# Single swaps in a helical minibinder against Holliday junction resolvase

Target sequence, Holliday junction resolvase: MKLVLNIEPKPQSRPRFARRGNFTTTYEDKDMKAWRNQCRLLIATKYMSQPILVGALRAKVRFYIKPPQYISKPKKNQQALLDEVIPVGKKPDVDNYEKALYDSMSGIVFKDDGQIALHDVGKFYSLKPRIEVEVEVME

Starting binder sequence: GARERELERLQARMPELVEELKGYRDRLFAEIASKSPSQKYIAYNRKQIAALRAEMREVLRQIKALQ

Predicted complex (target, then binder):
Amino acid sequence: MKLVLNIEPKPQSRPRFARRGNFTTTYEDKDMKAWRNQCRLLIATKYMSQPILVGALRAKVRFYIKPPQYISKPKKNQQALLDEVIPVGKKPDVDNYEKALYDSMSGIVFKDDGQIALHDVGKFYSLKPRIEVEVEVME
Amino acid sequence: GARERELERLQARMPELVEELKGYRDRLFAEIASKSPSQKYIAYNRKQIAALRAEMREVLRQIKALQ
């Protein structure tokens, strides 16, 4: 199955810490929670009435990220941006983007990302920020 | 302001909708897999899922309009 999620890709944020009596607790950043809730709603809207995927999965993922001005301003880059072929060769790491996406899919498309046995992942600059994800049962 | 409060209300509604959908989906597939499936109960759960889908689309539309 293939999903096109019209949402700005967001990398998994680090846990935050708060003191509670003699204990330190971890909690999630508000922006991360809001992003995940929206992403989960988008996924649920598109993956309606379908059973959860069981077994080993392959995933193909493309993160399309809004370009910074040094990429988007030069006219020489305009066709490459339209073609979505300019890779993002800097942080945040692609696996942090994957973690945020897979957490959003968990419980809706599959149980958890431990089911993903094979993945093909990339991040590219685009004038249409979004996530494209394909997930298929390997068996 | 009013804009921010409405955004917060919509954000709080999102996880509720997802949990309701999961509930109807689970009941739907449990009924399909039962020994004597009720077609009436299957149709009811499919109808509830369709209604939730429409509400989810509306929530997404409202969020976009307020951003």
């Amino acid at each position: 199955m293939k999903l096109v999620l019209n949402i700005e890709p967001k990398p998994q944020s680090r846990p935050r810490f708060a003191r509670r009596g003699n204990f330190t607790t971890t909690y999630e950043d508000k922006d991360m929670k809001a992003w995940r809730n929206q992403c989960r709603l988008l996924i649920a809207t598109k993956y309606m009435s379908q059973p959860i995927l069981v077994g080993a999965l392959r995933a193909k993922v493309r993160f399309y990220i809004k370009p910074p001005q040094y990429i988007s301003k030069p006219k020489k880059n305009q066709q490459a941006l339209l073609d979505e072929v300019i890779p993002v060769g800097k942080k945040p790491d692609v696996d942090n983007y994957e973690k945020a996406l897979y957490d959003s899919m968990s419980g809706i498309v599959f149980k958890d990302d431990g089911q993903i046995a094979l993945h093909d992942v990339g991040k590219f600059y685009s004038l249409k920020p979004r996530i494209e994800v394909e997930v298929e049962v390997m068996e | 302001g009013a804009r921010e409060r409405e955004l917060e209300r919509l954000q709080a509604r999102m996880p509720e909708l997802v949990e309701e959908l999961k509930g109807y989906r689970d009941r739907l597939f449990a009924e399909i897999a039962s020994k004597s499936p009720s077609q009436k109960y299957i149709a009811y759960n499919r109808k509830q899922i369709a209604a939730l889908r429409a509400e989810m689309r509306e929530v997404l539309r409202q969020i976009k309009a307020l951003q």

The site comprised a helical stretch of the target (A34, N37, Q38, R40, L41, L42, A44, T45 and Y47) and the neighbouring loop residues M48 to I52, G107 and I108. The 67-residue binder met this surface with two helices. All structures and binding effects described here were computed, and none was measured. Each mutant carried one swap and was compared with the template, meaning the best design up to that point.

## Contacts around target M48 and A34

The swap R53E, in binder helix 2, was predicted to make the starting design bind more weakly. The arginine had rested against target M48. The mutant could not be placed reliably on the target, so whether the reversed charge or the shorter side chain was responsible remained open.

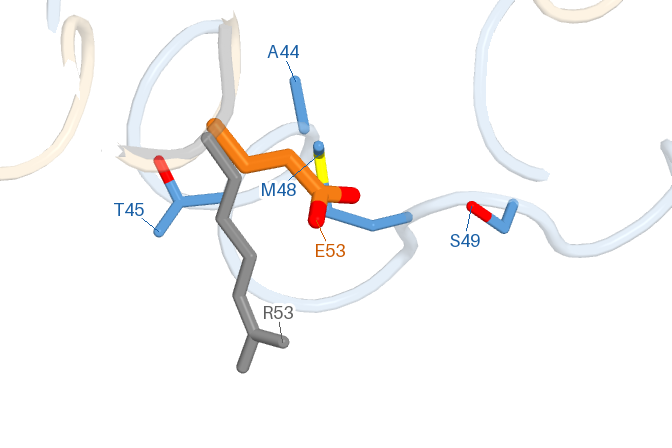
R53E laid onto the template's pose near target A44, T45, M48 and S49, with the old side chain in gray, the new one in orange and target residues in blue. Here and below, any dashes link polar atoms that lie close in one sampled model; only those that persist from model to model count as bonds in the text.

The Q11I mutant, altered in helix 1, was also predicted to bind more weakly. Binder Q11 had lain against target A34, and no dependable arrangement emerged for the isoleucine version. A branched, nonpolar side chain may have been a poor match for a spot bordered by the polar target residues N37 and Q38.

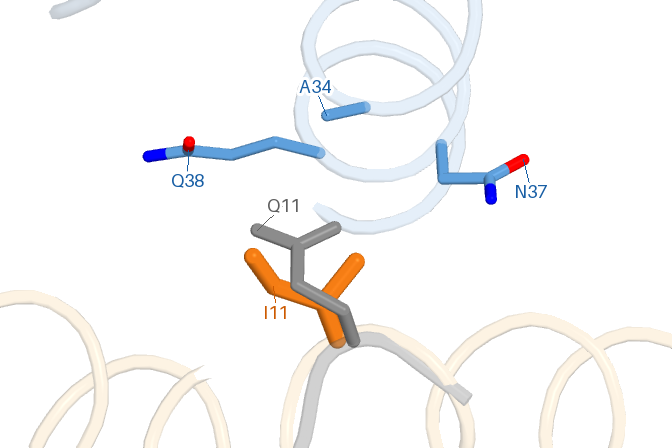
Q11I superimposed on the template's pose, beside target A34, N37 and Q38.

With Q11N, predicted binding became far tighter, and this mutant became the template. Asparagine kept the amide of glutamine on a chain one carbon shorter, and it only grazed target A34 and N37. Elsewhere, binder R53 gained a hydrogen bond to target S49. A compact polar residue may have let the binder settle better, although these modest changes did not fully explain so large a gain.

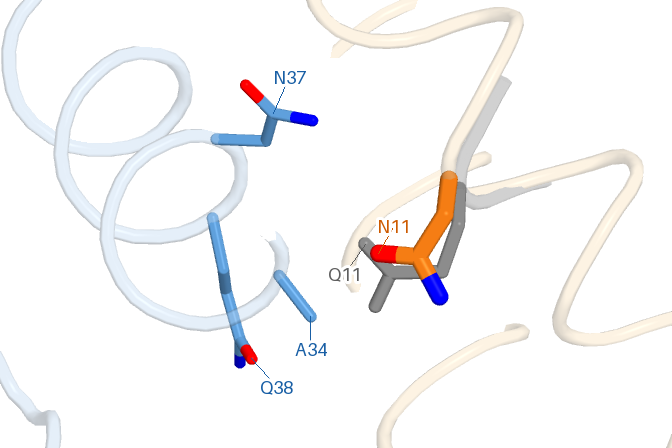
Q11N with target A34, N37 and Q38.

R53F was predicted to bind more weakly than the new template. Phenylalanine kept the contact with target M48 and spread onto T45 and S49, but its ring could not supply the arginine's hydrogen bond to S49. Binder K22 gained contact with target M48, while binder L21 lost target A44. The wider nonpolar contact apparently did not repay what was lost.

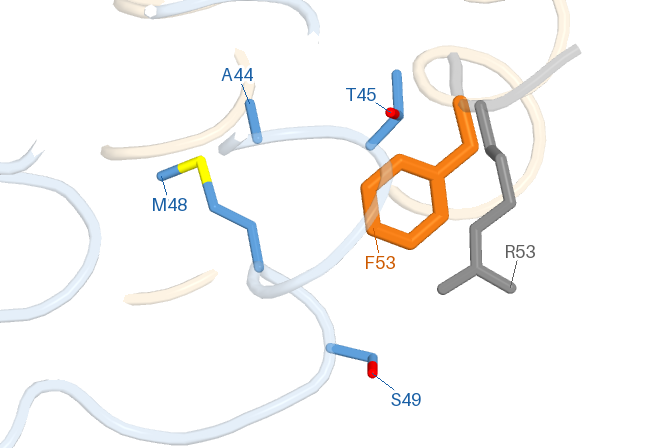
R53F with target A44, T45, M48 and S49.

## The target loops and the helix face at L41 and T45

Far weaker binding was predicted for R25Q. From helix 1, binder R25 had formed hydrogen bonds to the backbone of target G107 and I108, a role suited to a long side chain tipped with several donors. The mutant gave no trustworthy model of the complex. Glutamine can also donate hydrogen bonds, but it plausibly lacked the reach and charge to hold this loop.

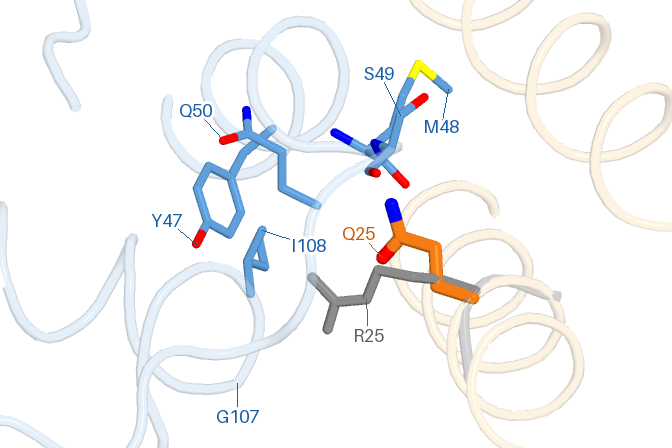
R25Q laid onto the template's pose, among target Y47 to Q50, G107 and I108.

The helix 2 mutant M56V was likewise predicted to bind far more weakly. Methionine had stretched across target L41, A44 and T45, whereas valine reached only L41, and binder L21 lost its contact with target A44. Valine branches close to the backbone, so it may have imposed rigid bulk without covering the surface that the flexible methionine had.

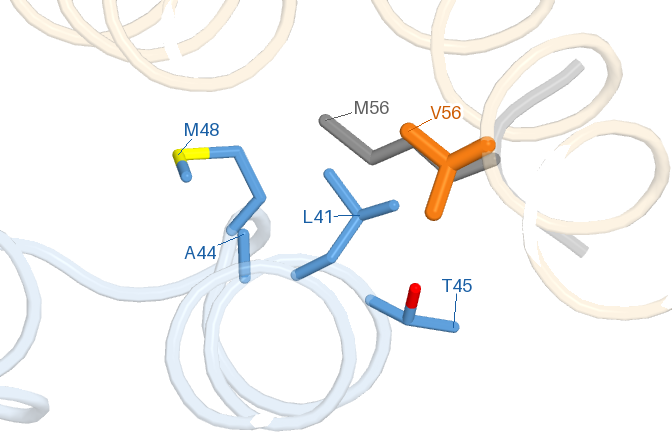
M56V facing target L41, A44, T45 and M48.

F29I, in helix 1, gave a mutant expected to bind more weakly. The phenylalanine ring had lain along target S49, Q50 and P51, and isoleucine retained only P51. Binder R25 picked up contact with target S49, but binder R53 lost its hydrogen bond there. A broad, flat ring seemed to cover this loop better than a compact aliphatic group.

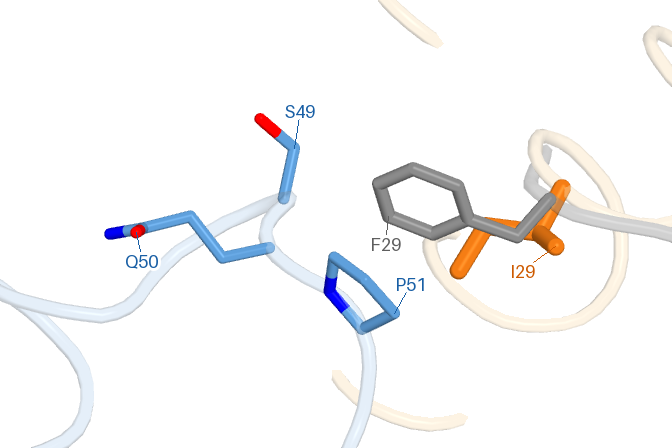
F29I beside target S49, Q50 and P51.

M56G was predicted to bind far more tightly and was carried forward together with Q11N. Lacking a side chain, glycine made only glancing contact with target L41 and T45. Other binder residues gained contacts: V18 with target R40, K22 with target M48, and R57 with target T45. Binder L21 lost target A44, and binder R53 lost its hydrogen bond to target S49. Removing the side chain may have allowed the helices to seat more closely on the target, which the partial trimming to valine would not have permitted.

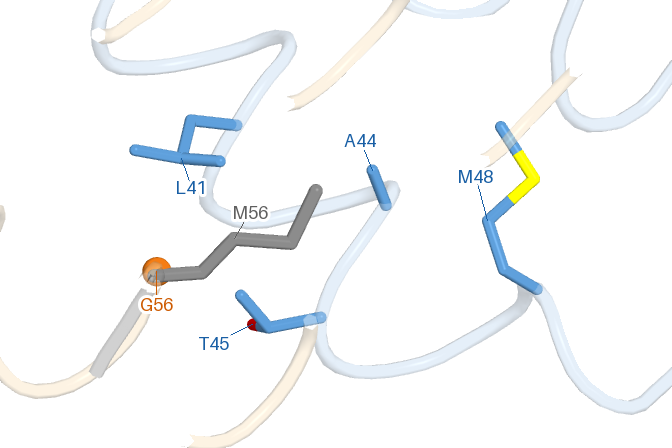
M56G facing target L41, A44, T45 and M48.

On this background, R53I tightened predicted binding further and joined the template. The arginine had by then been lying against target T45 and hydrogen bonding to its backbone. Isoleucine kept the packing without the bond, and binder I49 lost contact with target M48, so the contacts alone did not explain the gain. A medium-sized nonpolar group may have suited the methyl group of T45. Glutamate and phenylalanine had been tested with M56 still present, which prevented a direct comparison.

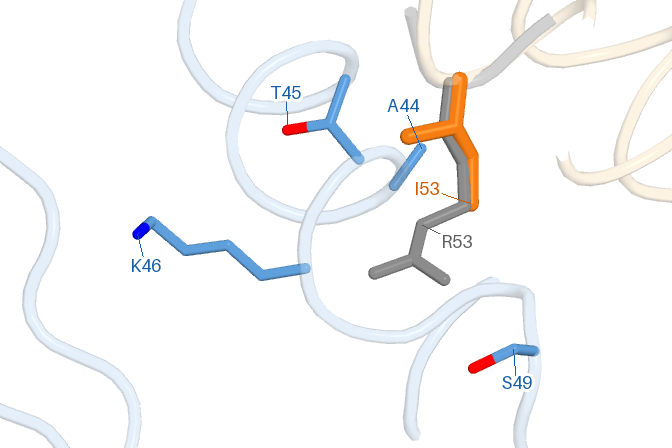
R53I with target A44, T45, K46 and S49.

R57Q left predicted binding about the same, and the template kept its arginine. Both side chains leaned on target T45 from helix 2, suggesting that this contact did not depend on a positive charge.

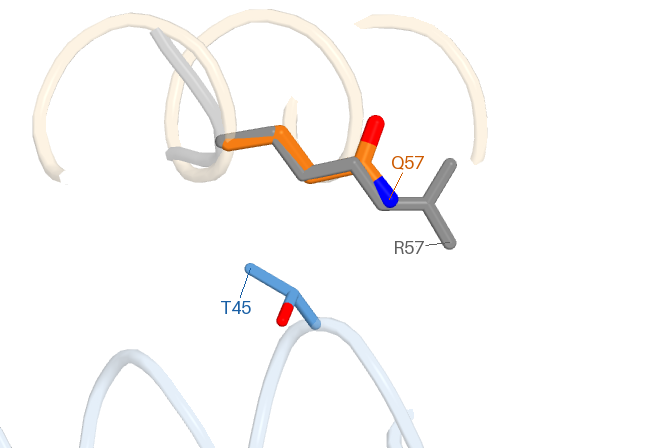
R57Q next to target T45.

The R25Y mutant was predicted to bind far more weakly. In the current template, R25 lay against target M48 and I108 and hydrogen bonded to the backbone of Q50, G107 and I108, bridging the two loop segments. No reliable placement was obtained with tyrosine. A rigid ring bearing a lone hydroxyl probably could not reproduce that network.

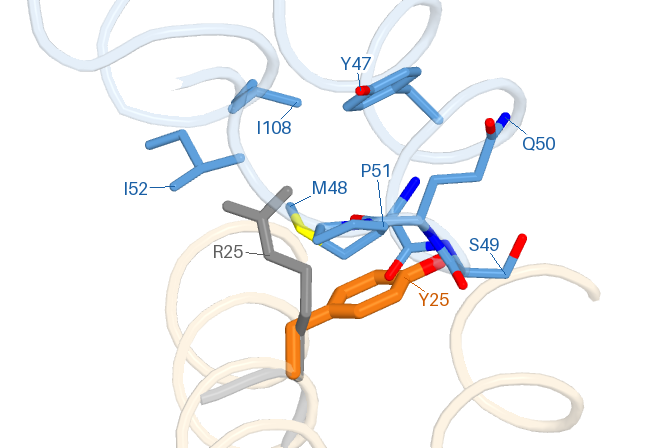
R25Y superimposed on the template's pose, with target Y47 to I52 and I108.

For R25E, the prediction was again far weaker binding. Glutamate still touched target M48 and formed hydrogen bonds to the backbone of S49 and Q50, but the links to G107 and I108 disappeared. Binder I53 gained target M48, while binder V18, K22 and R57 lost target I108, M48 and T45, respectively. A carboxylate accepts hydrogen bonds and cannot ordinarily donate them to backbone carbonyls, which may explain why its bonds were no substitute for those of arginine.

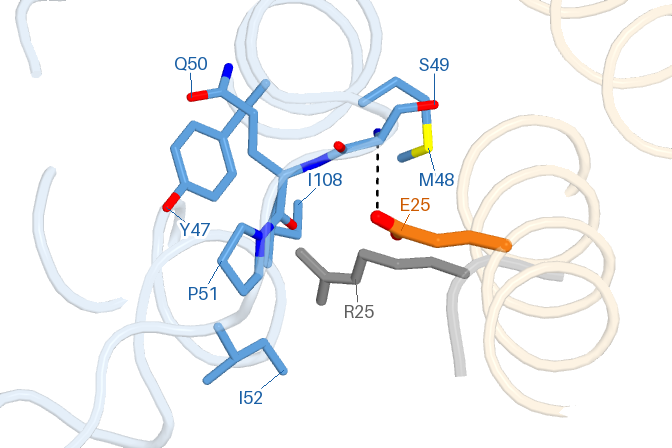
R25E with target Y47 to I52 and I108.

## Along the target helix from N37 to T45

M14V, in helix 1, was predicted to bind about as tightly as the template and was not retained. Methionine had contacted target N37, Q38 and L41, and valine kept N37 and L41. Target Q38 instead gained a hydrogen bond from binder N11 and contact with binder L60, while binder V18 lost target I108 and binder V59 lost target L41. These gains and losses appeared to cancel.

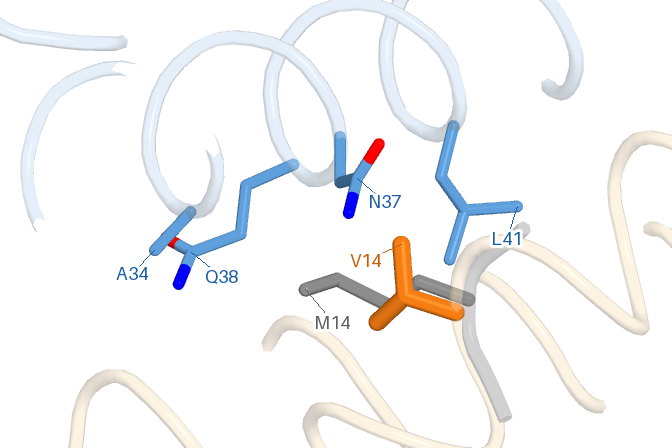
M14V with target A34, N37, Q38 and L41.

The swap I63L made no appreciable difference to predicted binding, so the template stood. Isoleucine, near the end of helix 2, had only brushed target Q38, and leucine made no consistent contact with the target. The position seemed too peripheral for this change of shape to matter.

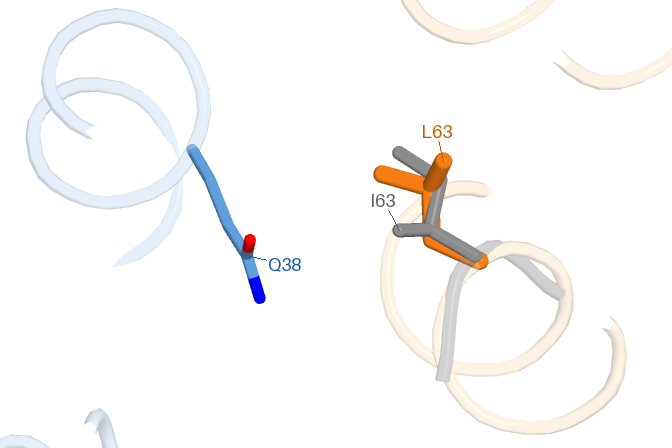
I63L near target Q38.

G56L was predicted to bind far more weakly. Leucine made contact with target L41 and A44, and binder R25 and I53 gained target I52 and M48, respectively. In helix 1, however, binder M14 lost target Q38, P15 lost target N37, and L17 lost target L41. The added bulk appeared to prop that part of the binder away from the target helix, so that better local packing came at the expense of the wider interface.

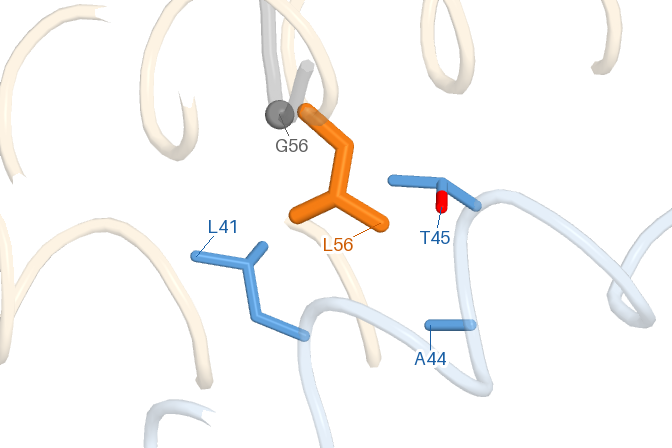
G56L facing target L41, A44 and T45.

## Basic binder residues near target R40, T45 and the loops

With K22M, predicted binding was essentially unchanged, and the swap was not kept. Binder K22 had touched target M48 and G107 while sitting near the like charge of target R40. Methionine removed that charge pairing and lay against target G107 and I108. Binder L21 regained target A44, and binder I49 and I53 reached target M48, but binder R25 lost its packing against target I108. Any relief from repulsion was apparently small or offset by the rearrangement.

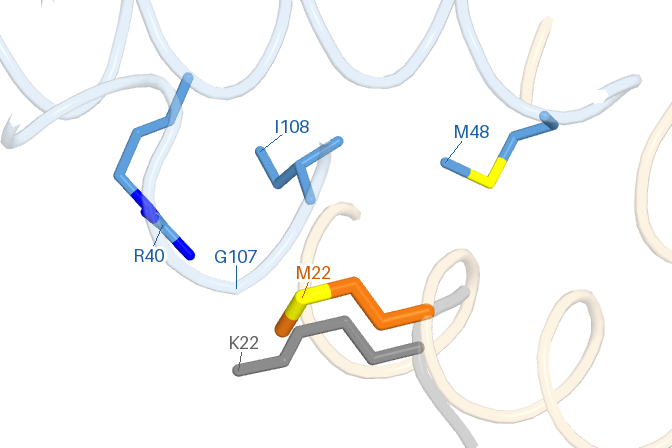
K22M among target R40, M48, G107 and I108.

R57K was predicted to bind on a par with the template, which again stayed as it was. Lysine rested on target T45 just as arginine and glutamine had. The methylene groups common to these side chains may have been all that the contact required.

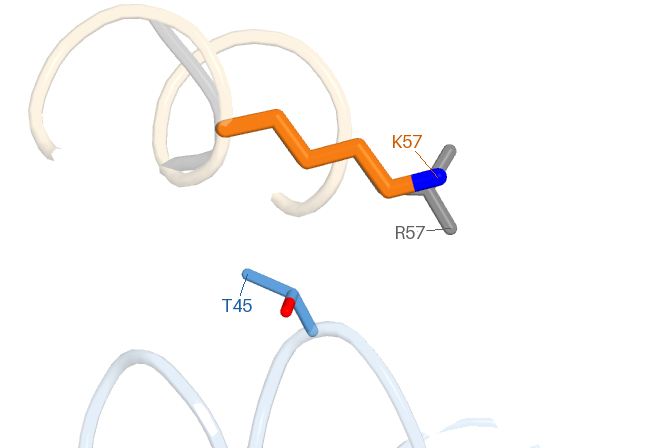
R57K next to target T45.

R25V produced a mutant computed to bind far more weakly. Valine scarcely reached target Q50, and it provided neither the backbone hydrogen bonds nor the arginine's packing against target M48 and I108. Binder L21 also lost target M48. Taken with the glutamine, tyrosine and glutamate mutants, this suggested that the loops needed both the length of arginine and its hydrogen-bond donors.

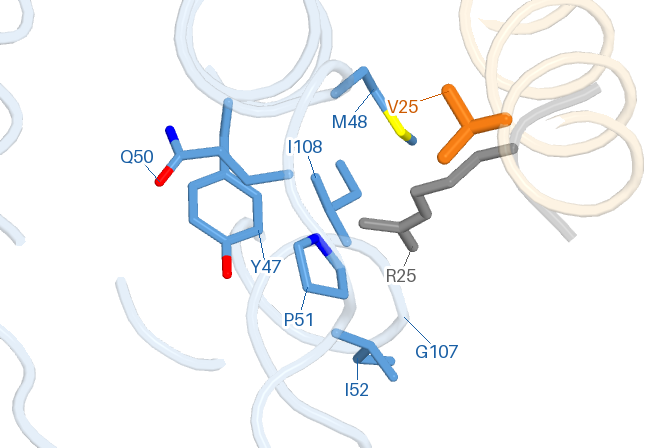
R25V with target Y47, M48, Q50, P51, I52, G107 and I108.

The K22Y mutant was predicted to bind more weakly. Tyrosine kept the contacts with target M48 and G107, added I108, and replaced the like-charge pairing with a hydrogen bond to target R40. Binder V18, however, lost target I108. The ring may have displaced this neighbour, but the otherwise favorable contacts gave no clear reason for the outcome.

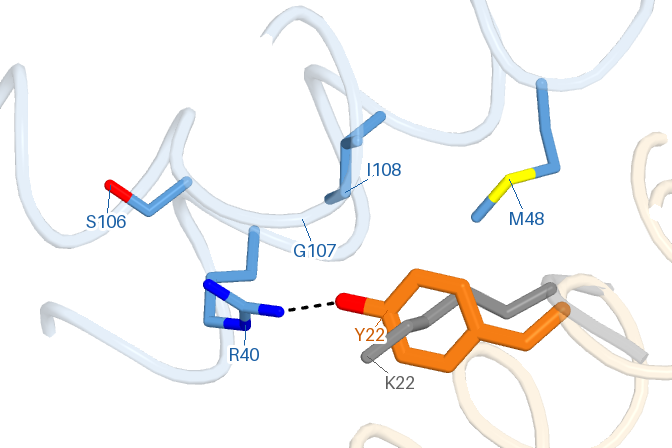
K22Y among target R40, M48, S106, G107 and I108.

## The interface as a whole

The best design carried Q11N, R53I and M56G. It was predicted to bind far more tightly than the starting design, and its interface was modelled with confidence.

Its sequence: GARERELERLNARMPELVEELKGYRDRLFAEIASKSPSQKYIAYNRKQIAALIAEGREVLRQIKALQ

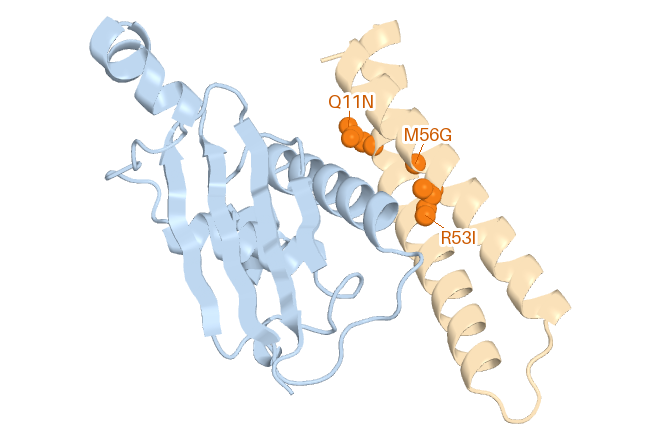
The whole final complex, with the target in pale blue, the binder in pale orange and the side chains that differ from the start as orange spheres.

At the target loops, the predictions favored an arginine at binder position 25, where it hydrogen bonded to the backbone of target Q50, G107 and I108. Every replacement tried there was heavily penalized. Nearby, the aromatic ring of binder F29 was preferred to isoleucine for covering target S49 to P51. On the target helix, L41 was surrounded by the nonpolar binder residues M14, L17, V18, V59 and L60. Of these only M14 was varied, and it tolerated valine.

The predictions also favored restraint in side-chain size: glycine at binder position 56, a short polar asparagine at 11 and, alongside G56, an isoleucine at 53 against target T45. Binder position 57 accepted arginine, lysine or glutamine, position 22 lysine or methionine, and position 63 isoleucine or leucine. The choices to avoid, on these predictions, were above all the loss of R25 and a valine, leucine or methionine at 56, along with glutamine or isoleucine at 11, isoleucine at 29, tyrosine at 22 and, at least beside M56, glutamate or phenylalanine at 53.